Minibinder edits against organic hydroperoxide resistance protein OhrA

This site on OhrA, from Bacillales, poses a problem of mixed chemistry. Its helices and neighboring strands present aromatic and aliphatic side chains alongside polar and charged ones, so a binder has to cover greasy surface without stranding a charge. None of these binders has been made or assayed, and all structures and binding effects are predictions.

Target sequence: MSDILYTSTVTAVGGRERKVQSSDGVINLETVLPGSQREESEKATNPEQLFAAAYAACFDSALQIVASKEQVKFDSEVTANVGISEEDEGYRLAIHLQVKGNNIEKSQLEDFVQKANQIWPYSEEKRANMDFTIEVQ

Starting binder, 83 residues in three helices: SNSSPSPEAQAIALRVMKMMAAAAALALAFLEKKRKNEDDDDDDDDDEEDDKFLKIQPAIMNQALDILMKNPDAMKFLKEMMQ

Modelled complex:
């Protein structure tokens, strides 16, 4: 019952067998080959999409858990935008979350967002080396 | 040439992608389980399962970030995959 870690198998053979697969089959995607900018890349996932999916789903789940513990039900929507930028001294990961709620007062949603954000215990040094922002709509 | 990602950098980047995919899969499974239990008028206040999720999900994602931040060549490879 408490299978707390999923494993994903990624095989890179000849470029055609690059896949990201979860053990329960929920994720079963091809990944974009490096340097490919063709229409086939529109049918496959890339690191930005995988990071965005993880952050959006995980943060949405955390929001709903926070709300549930306070016995509040509301409709949430979390959109994640993820990118990697090249800077003078290397690379920087940028993550921007947009949080929207229906049937909830904005001040209460902001409170839930703050509590959900505290579940991700990033060090201040780690936060200084990536851009992580949350916008409540 | 020398700017090509090494096999080691590619392996690290793919490992990070696998970890993020695992985190996404876990979150999606968690959300689907909660939706099904709502129809059963389930008492979804299983605080232990909620607390376990809140502990494990950030740990997976933080570990993936730690690996990536320690490996700039892997970060470069991931950026090239986004293009």
């Amino acid at each position: 019952m408490s299978d707390i870690l999923y494993t994903s198998t990624v095989t890179a053979v000849g470029g055609r067998e690059r896949k990201v697969q979860s053990s329960d089959g929920v994720i079963n995607l091809e990944t974009v080959l490096p340097g490919s900018q063709r229409e086939e890349s529109e049918k496959a996932t890339n690191p930005e999409q995988l990071f965005a999916a993880a952050y959006a789903a995980c943060f949405d789940s955390a929001l709903q858990i926070v709300a549930s513990k306070e016995q509040v039900k509301f409709d949430s929507e979390v959109t994640a935008n993820v990118g990697i930028s090249e800077e003078d001294e290397g690379y920087r990961l940028a993550i921007h979350l947009q949080v929207k709620g229906n049937n909830i007062e904005k001040s209460q949603l902001e409170d839930f967002v703050q509590k959900a954000n505290q579940i991700w215990p990033y060090s201040e040094e780690k936060r200084a080396n990536m851009d992580f922002t949350i916008e409540v709509q | 040439s020398n700017s090509s990602p090494s096999p080691e950098a590619q392996a690290i980047a793919l490992r990070v992608m696998k970890m993020m995919a695992a985190a996404a899969a876990l979150a999606l499974a968690f959300l689907e389980k909660k939706r099904k239990n709502e129809d059963d008028d389930d008492d979804d206040d299983d605080d232990e399962e909620d607390d376990k999720f809140l502990k494990i999900q950030p740990a997976i994602m933080n570990q993936a970030l730690d690996i990536l931040m320690k490996n700039p060549d892997a970060m470069k490879f991931l950026k090239e995959m986004m293009q």

Each step applies its edits to the current lead, which at first is the starting binder. Edits always refer to binder residues.

Step 1. The short version for F30S: likely much worse binding. In helix 1, F30 rests against the target's S61 and I65, and with serine the complex can no longer be modeled reliably. A small polar side chain probably cannot replace the ring's cover over I65.

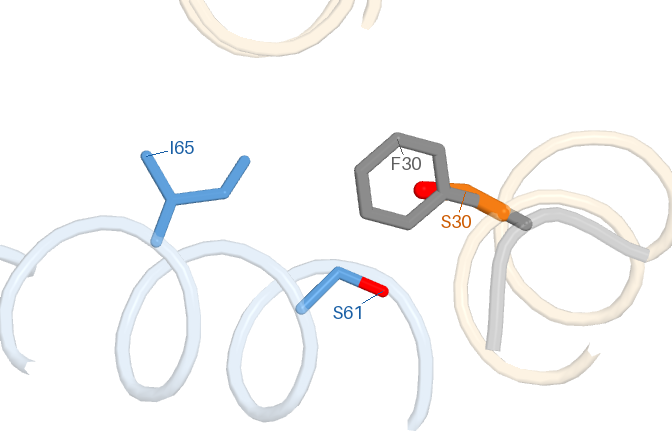
F30S beside target S61 and I65, with the old side chain in gray, the new one in orange and target residues in blue. Each close-up shows one of several predicted models, with close polar atoms joined by dashes; the text follows the consensus of the predictions, so the two can differ.

Step 2. The complex between the target and the M17G+A22P+A29E variant is predicted to hold far less tightly than the current lead's. M17 lies against target T31, P47 and L50, while both alanines only graze the target. The variant finds no dependable placement. Glycine removes a hydrophobic contact, and both glycine and proline could unsettle helix 1, but no single edit can be blamed.

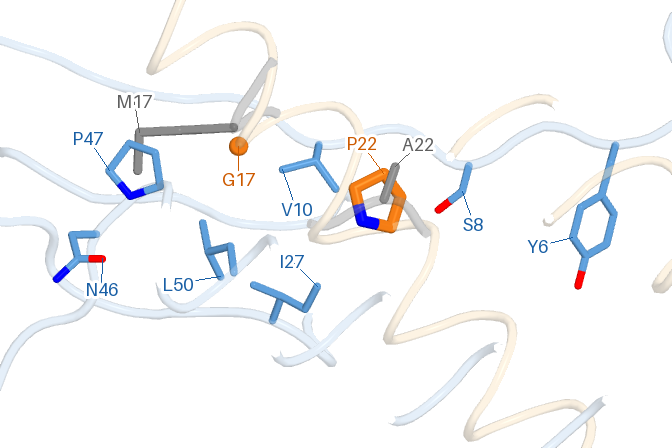
M17G and A22P, shown with target residues including S8, V10, P47 and L50.

Step 3. The modeled complex suggests that A24M+L54A+L68W greatly loosens binding, though the variant's position is uncertain. In the current lead, A24 sits against target A53 and A54, binder L54 against target A62, I65 and I119, and L68 against target F51. Crowding at 24 or 68 and a cavity at 54 are all plausible causes.

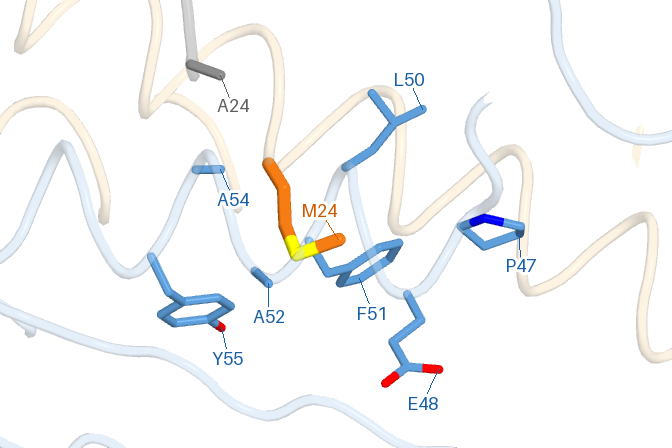
A24M, with the variant laid onto the earlier design's pose, near target L50, F51, A54 and Y55.

Step 4. D50G in the binder produces looser predicted binding than the current lead. D50, in helix 2, leans on the target's I65, which glycine hardly reaches. The lost contact and a more flexible backbone may both contribute.

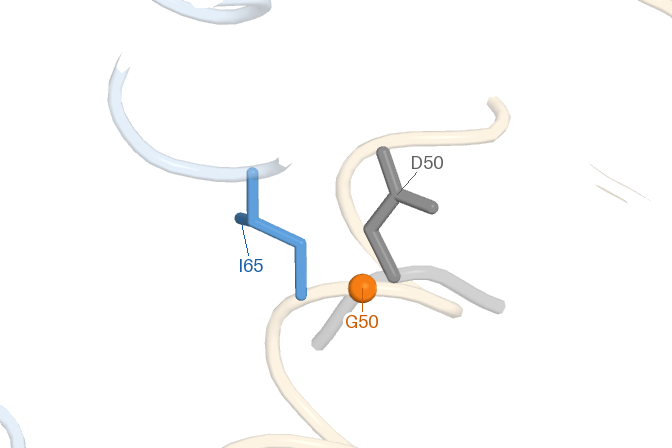
D50G next to target I65.

Step 5. Computed affinity after A22I+Q57L+L78F stands below that of the current lead. I22 reaches target V10, L57 keeps the glutamine's contact with target C58, and F78 adds target I84 to the leucine's P47 and F51. Elsewhere, binder A24, F30 and M82 lose target A53, S61 and P47, respectively. The added bulk may disturb the fit more than it helps locally.

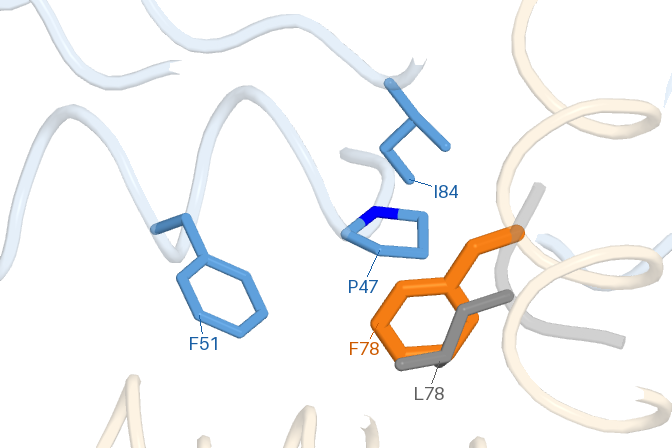
L78F among target P47, F51 and I84.

Step 6. Versus the current lead, the D50P variant is probably a far weaker binder. The aspartate's contact with target I65 gives way to a complex with no trustworthy geometry. Proline removes the charge and restricts the backbone, either of which could upset this part of helix 2.

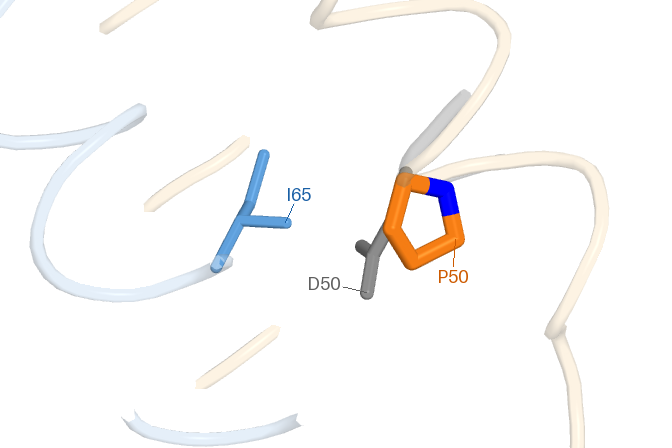
D50P next to target I65.

Step 7. The short version for P58W: likely better binding. Both residues contact the target's W120 from helix 2. Binder N62 gains a hydrogen bond to target K126, while binder A27 loses target C58. The indole offers more surface, but simply removing a proline from the helix may also explain the gain. This variant becomes the current lead.

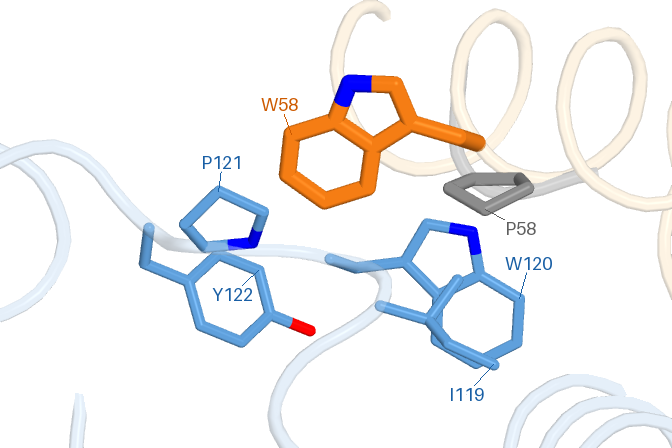
P58W beside target I119, W120, P121 and Y122.

Step 8. The complex with the D50K variant is expected to be much less tight than the current lead's. Lysine keeps the contact with target I65 and adds a hydrogen bond to target S68, and binder K34 gains one to target Q64, so the contacts do not explain the loss. Since glycine, proline and lysine all fare worse here, the acid itself may matter, perhaps because the target's K69 is nearby.

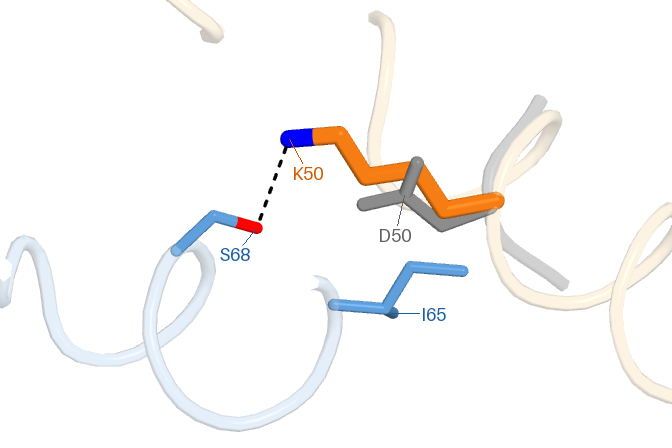
D50K with target I65 and S68, the old binder laid onto the new pose.

Step 9. The modeled complex suggests that A22Y+A23L+F53Y tightens binding. Y22 reaches target V10 where alanine had no lasting contact, and L23 settles against target A54 and C58. Y53 trades the phenylalanine's contacts with target S61 and I65 for target L5. Binder A27, A29 and L31 also gain contacts. Fuller hydrophobic packing along helix 1 is a plausible cause, though the edits are not separated here. All three carry forward in the current lead.

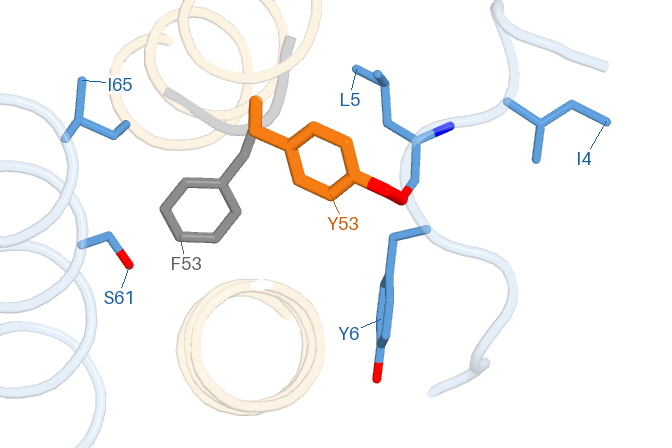
F53Y with target I4, L5, Y6, S61 and I65.

Step 10. Y53F in the binder produces predicted binding about equivalent to the current lead's. The binder shifts, and the ring leaves target L5 to brush target S61 and I65, with other contacts both gained and lost. The hydroxyl appears dispensable, which points to positions 22 and 23 for the gain in step 9. The current lead keeps Y53.

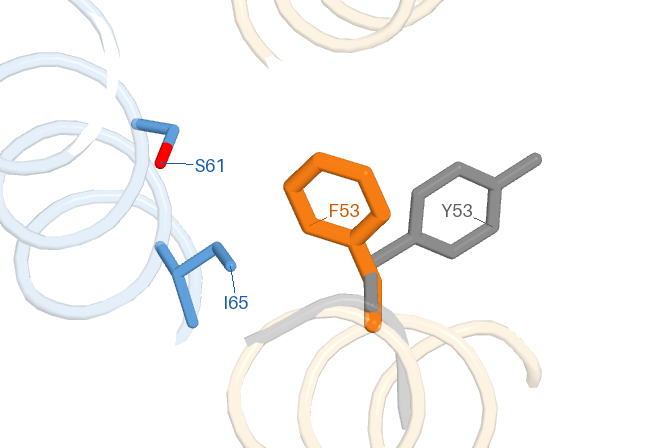
Y53F near target S61 and I65, the old binder laid onto the new pose.

Step 11. Predicted affinity after K34I stands far below that of the current lead. K34, in helix 1, lies along the target's Q64 and hydrogen bonds to its S68, whereas isoleucine holds no lasting contact. Binder A24, A29 and L31 also lose contacts, despite a new salt bridge from binder K79 to target E86. This polar patch seems to need lysine's reach and hydrogen-bonding tip.

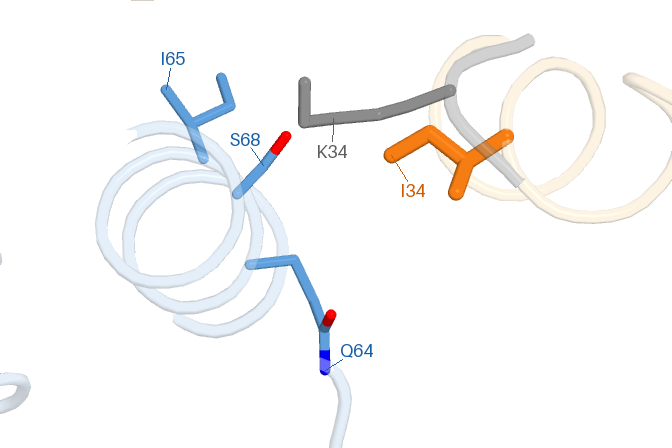
K34I beside target Q64, I65 and S68.

Step 12. Versus the current lead, the M20E+L26I+L65Y variant is probably a much weaker binder, and it cannot be placed with confidence. Before the edits, M20 covers target L50, F51 and A54, L26 meets target Y6, and L65 meets target Y122 and K126. Burying an acid at position 20 is a likely cost, though the other edits may share the blame.

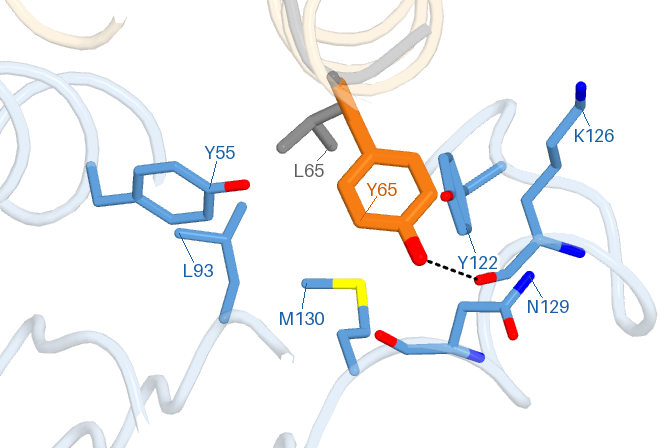
L65Y with target residues including Y55, Y122, K126 and M130.

Step 13. The short version for K52R+I56Q+Q57M: likely better binding. Positions 52 and 56 make no lasting target contact before or after, and M57 touches target C58 as the glutamine did. The binder shifts: L28 gains target V20, K34 gains target I65, and D47 forms a salt bridge with target K69, while L23, A29 and L31 each give up a contact. Methionine may suit the nonpolar cysteine, but leucine here was part of a losing set in step 5, and no edit is isolated. All three join the current lead.

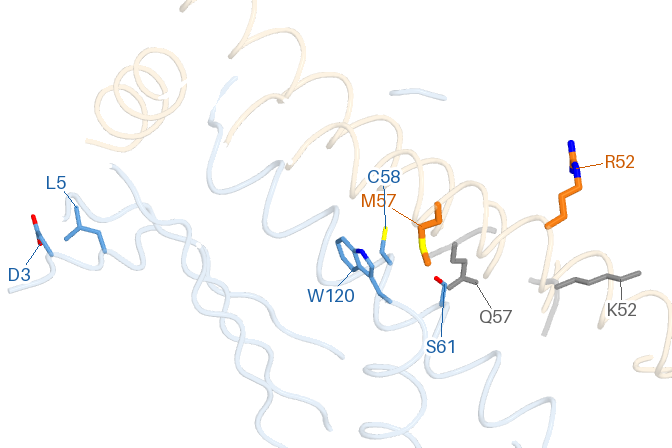
Q57M and K52R with target D3, L5, C58, S61 and W120.

Step 14. The complex with the Y53F+W58Q+M69F variant is predicted to be about as tight as the current lead's. F53 keeps target S61 and I65 but loses the hydrogen bond that tyrosine now makes to S61. Q58 exchanges target W120 for P121 and a hydrogen bond to the backbone of I119. F69 adds target L93 and M130 to the methionine's K126 and N129. Gains and losses may cancel, or position 58 may not need a ring. None of these edits is kept.

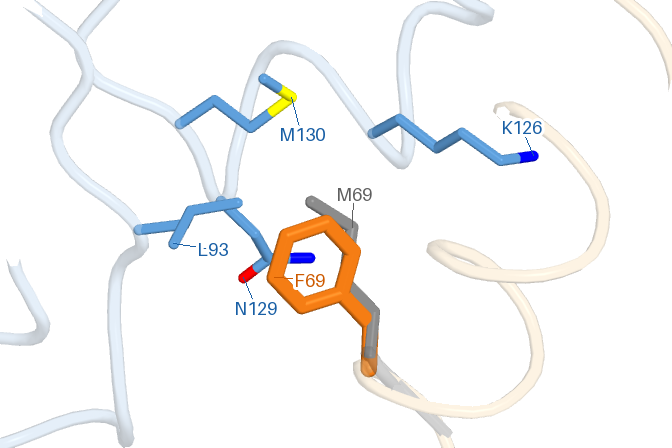
M69F among target L93, K126, N129 and M130.

Step 15. The modeled complex suggests that M20S+N62W+M75Y loosens binding sharply, with no reliable arrangement for the variant. In the current lead, M20 covers target L50, F51 and A54, N62 only skims target K126, and M75 in helix 3 lies against target I84, Y91 and R92. As in step 12, a polar residue at 20 is suspect, but either new ring could also cause crowding.

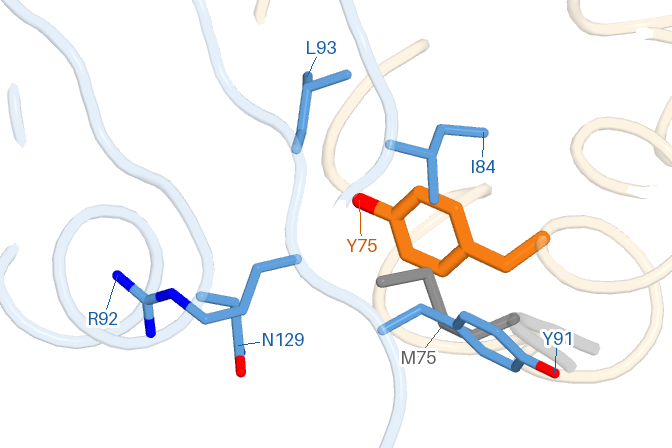
M75Y with target I84, Y91, R92, L93 and N129.

Step 16. M61W in the binder produces looser computed binding than the current lead. M61, in helix 2, touches target Y55. Tryptophan also reaches target F51, I95, W120 and Y122, hydrogen bonding to the last. However, the binder shifts, losing its L28 contact with target V20, its K34 hydrogen bond to target S68 and its M75 contact with target R92. The rigid indole seems to fit only at the expense of distant contacts.

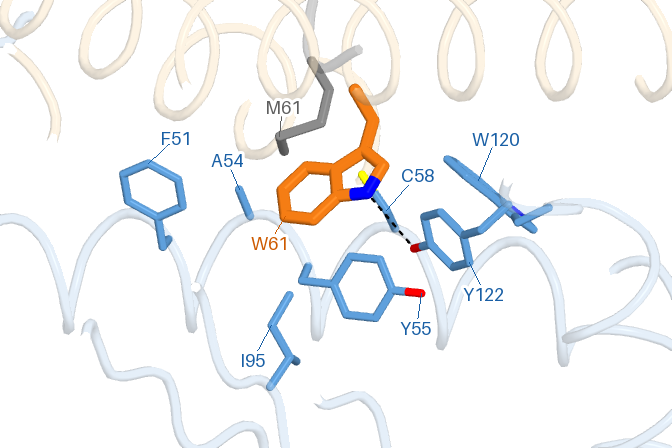
M61W among target residues including F51, Y55, I95, W120 and Y122.

Step 17. Expected affinity after D66Y stands about level with that of the current lead. D66 has only a glancing contact with the target's K126, and tyrosine holds none. Binder L65 also loses target K126. Position 66 appears peripheral in this arrangement, and the edit is not kept.

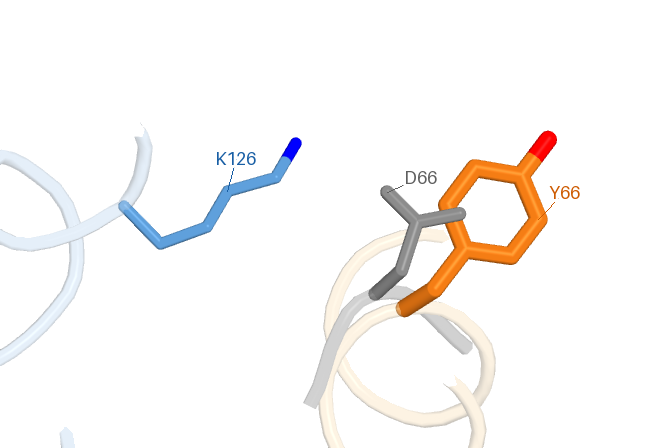
D66Y near target K126.

Step 18. Versus the current lead, the A25V+D47S+M81F variant is probably the weaker binder. V25 meets target S22 and I27, and F81 extends the methionine's contact with target P47 to V32, L33, P34 and N46. S47 gives up the salt bridge to target K69, and the binder shifts, parting its L28 from target V20. These losses may outweigh the new packing, though the edits are not tested separately.

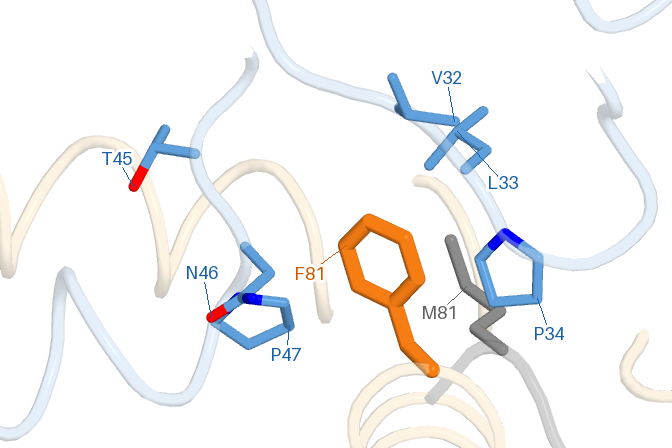
M81F with target V32, L33, P34, T45, N46 and P47.

The best design overall comes from step 13 and carries A22Y+A23L+K52R+F53Y+I56Q+Q57M+P58W. It is predicted to bind far better than the starting binder, with a confidently modeled interface.

Final binder: SNSSPSPEAQAIALRVMKMMAYLAALALAFLEKKRKNEDDDDDDDDDEEDDRYLKQMWAIMNQALDILMKNPDAMKFLKEMMQ

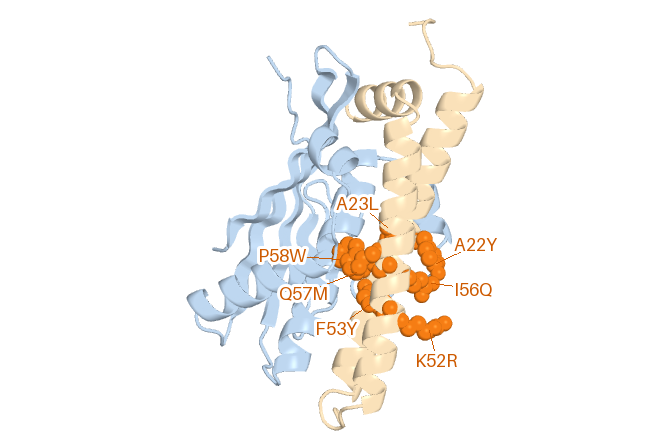
The final complex, with the target in pale blue, the binder in pale orange and the side chains that differ from the start as orange spheres.

For this target, the predictions favor a broad hydrophobic face with well-placed polar residues at its edge. Binder M17, M20 and L68 cover the patch around target P47, L50 and F51, while L23, A27 and M57 meet target C58. Binder F30 and L54 cover target I65, and M75, L78 and M82 meet target I84. Many of these roles rest on contacts or grouped edits alone. Single edits give firmer support for a large hydrophobic residue at 30, tryptophan over proline at 58 beside target W120, and methionine over tryptophan at 61.

At the polar edge, the predictions favor lysine at 34 for target Q64 and S68, aspartate at 50 and, less certainly, an acid at 47 facing target K69. Position 53 accepts phenylalanine or tyrosine, and position 66 accepts aspartate or tyrosine. The changes to avoid are glycine, proline or lysine at 50, serine at 30, isoleucine at 34, probably polar residues at 20, and added bulk that wins local contacts while displacing the rest of the binder.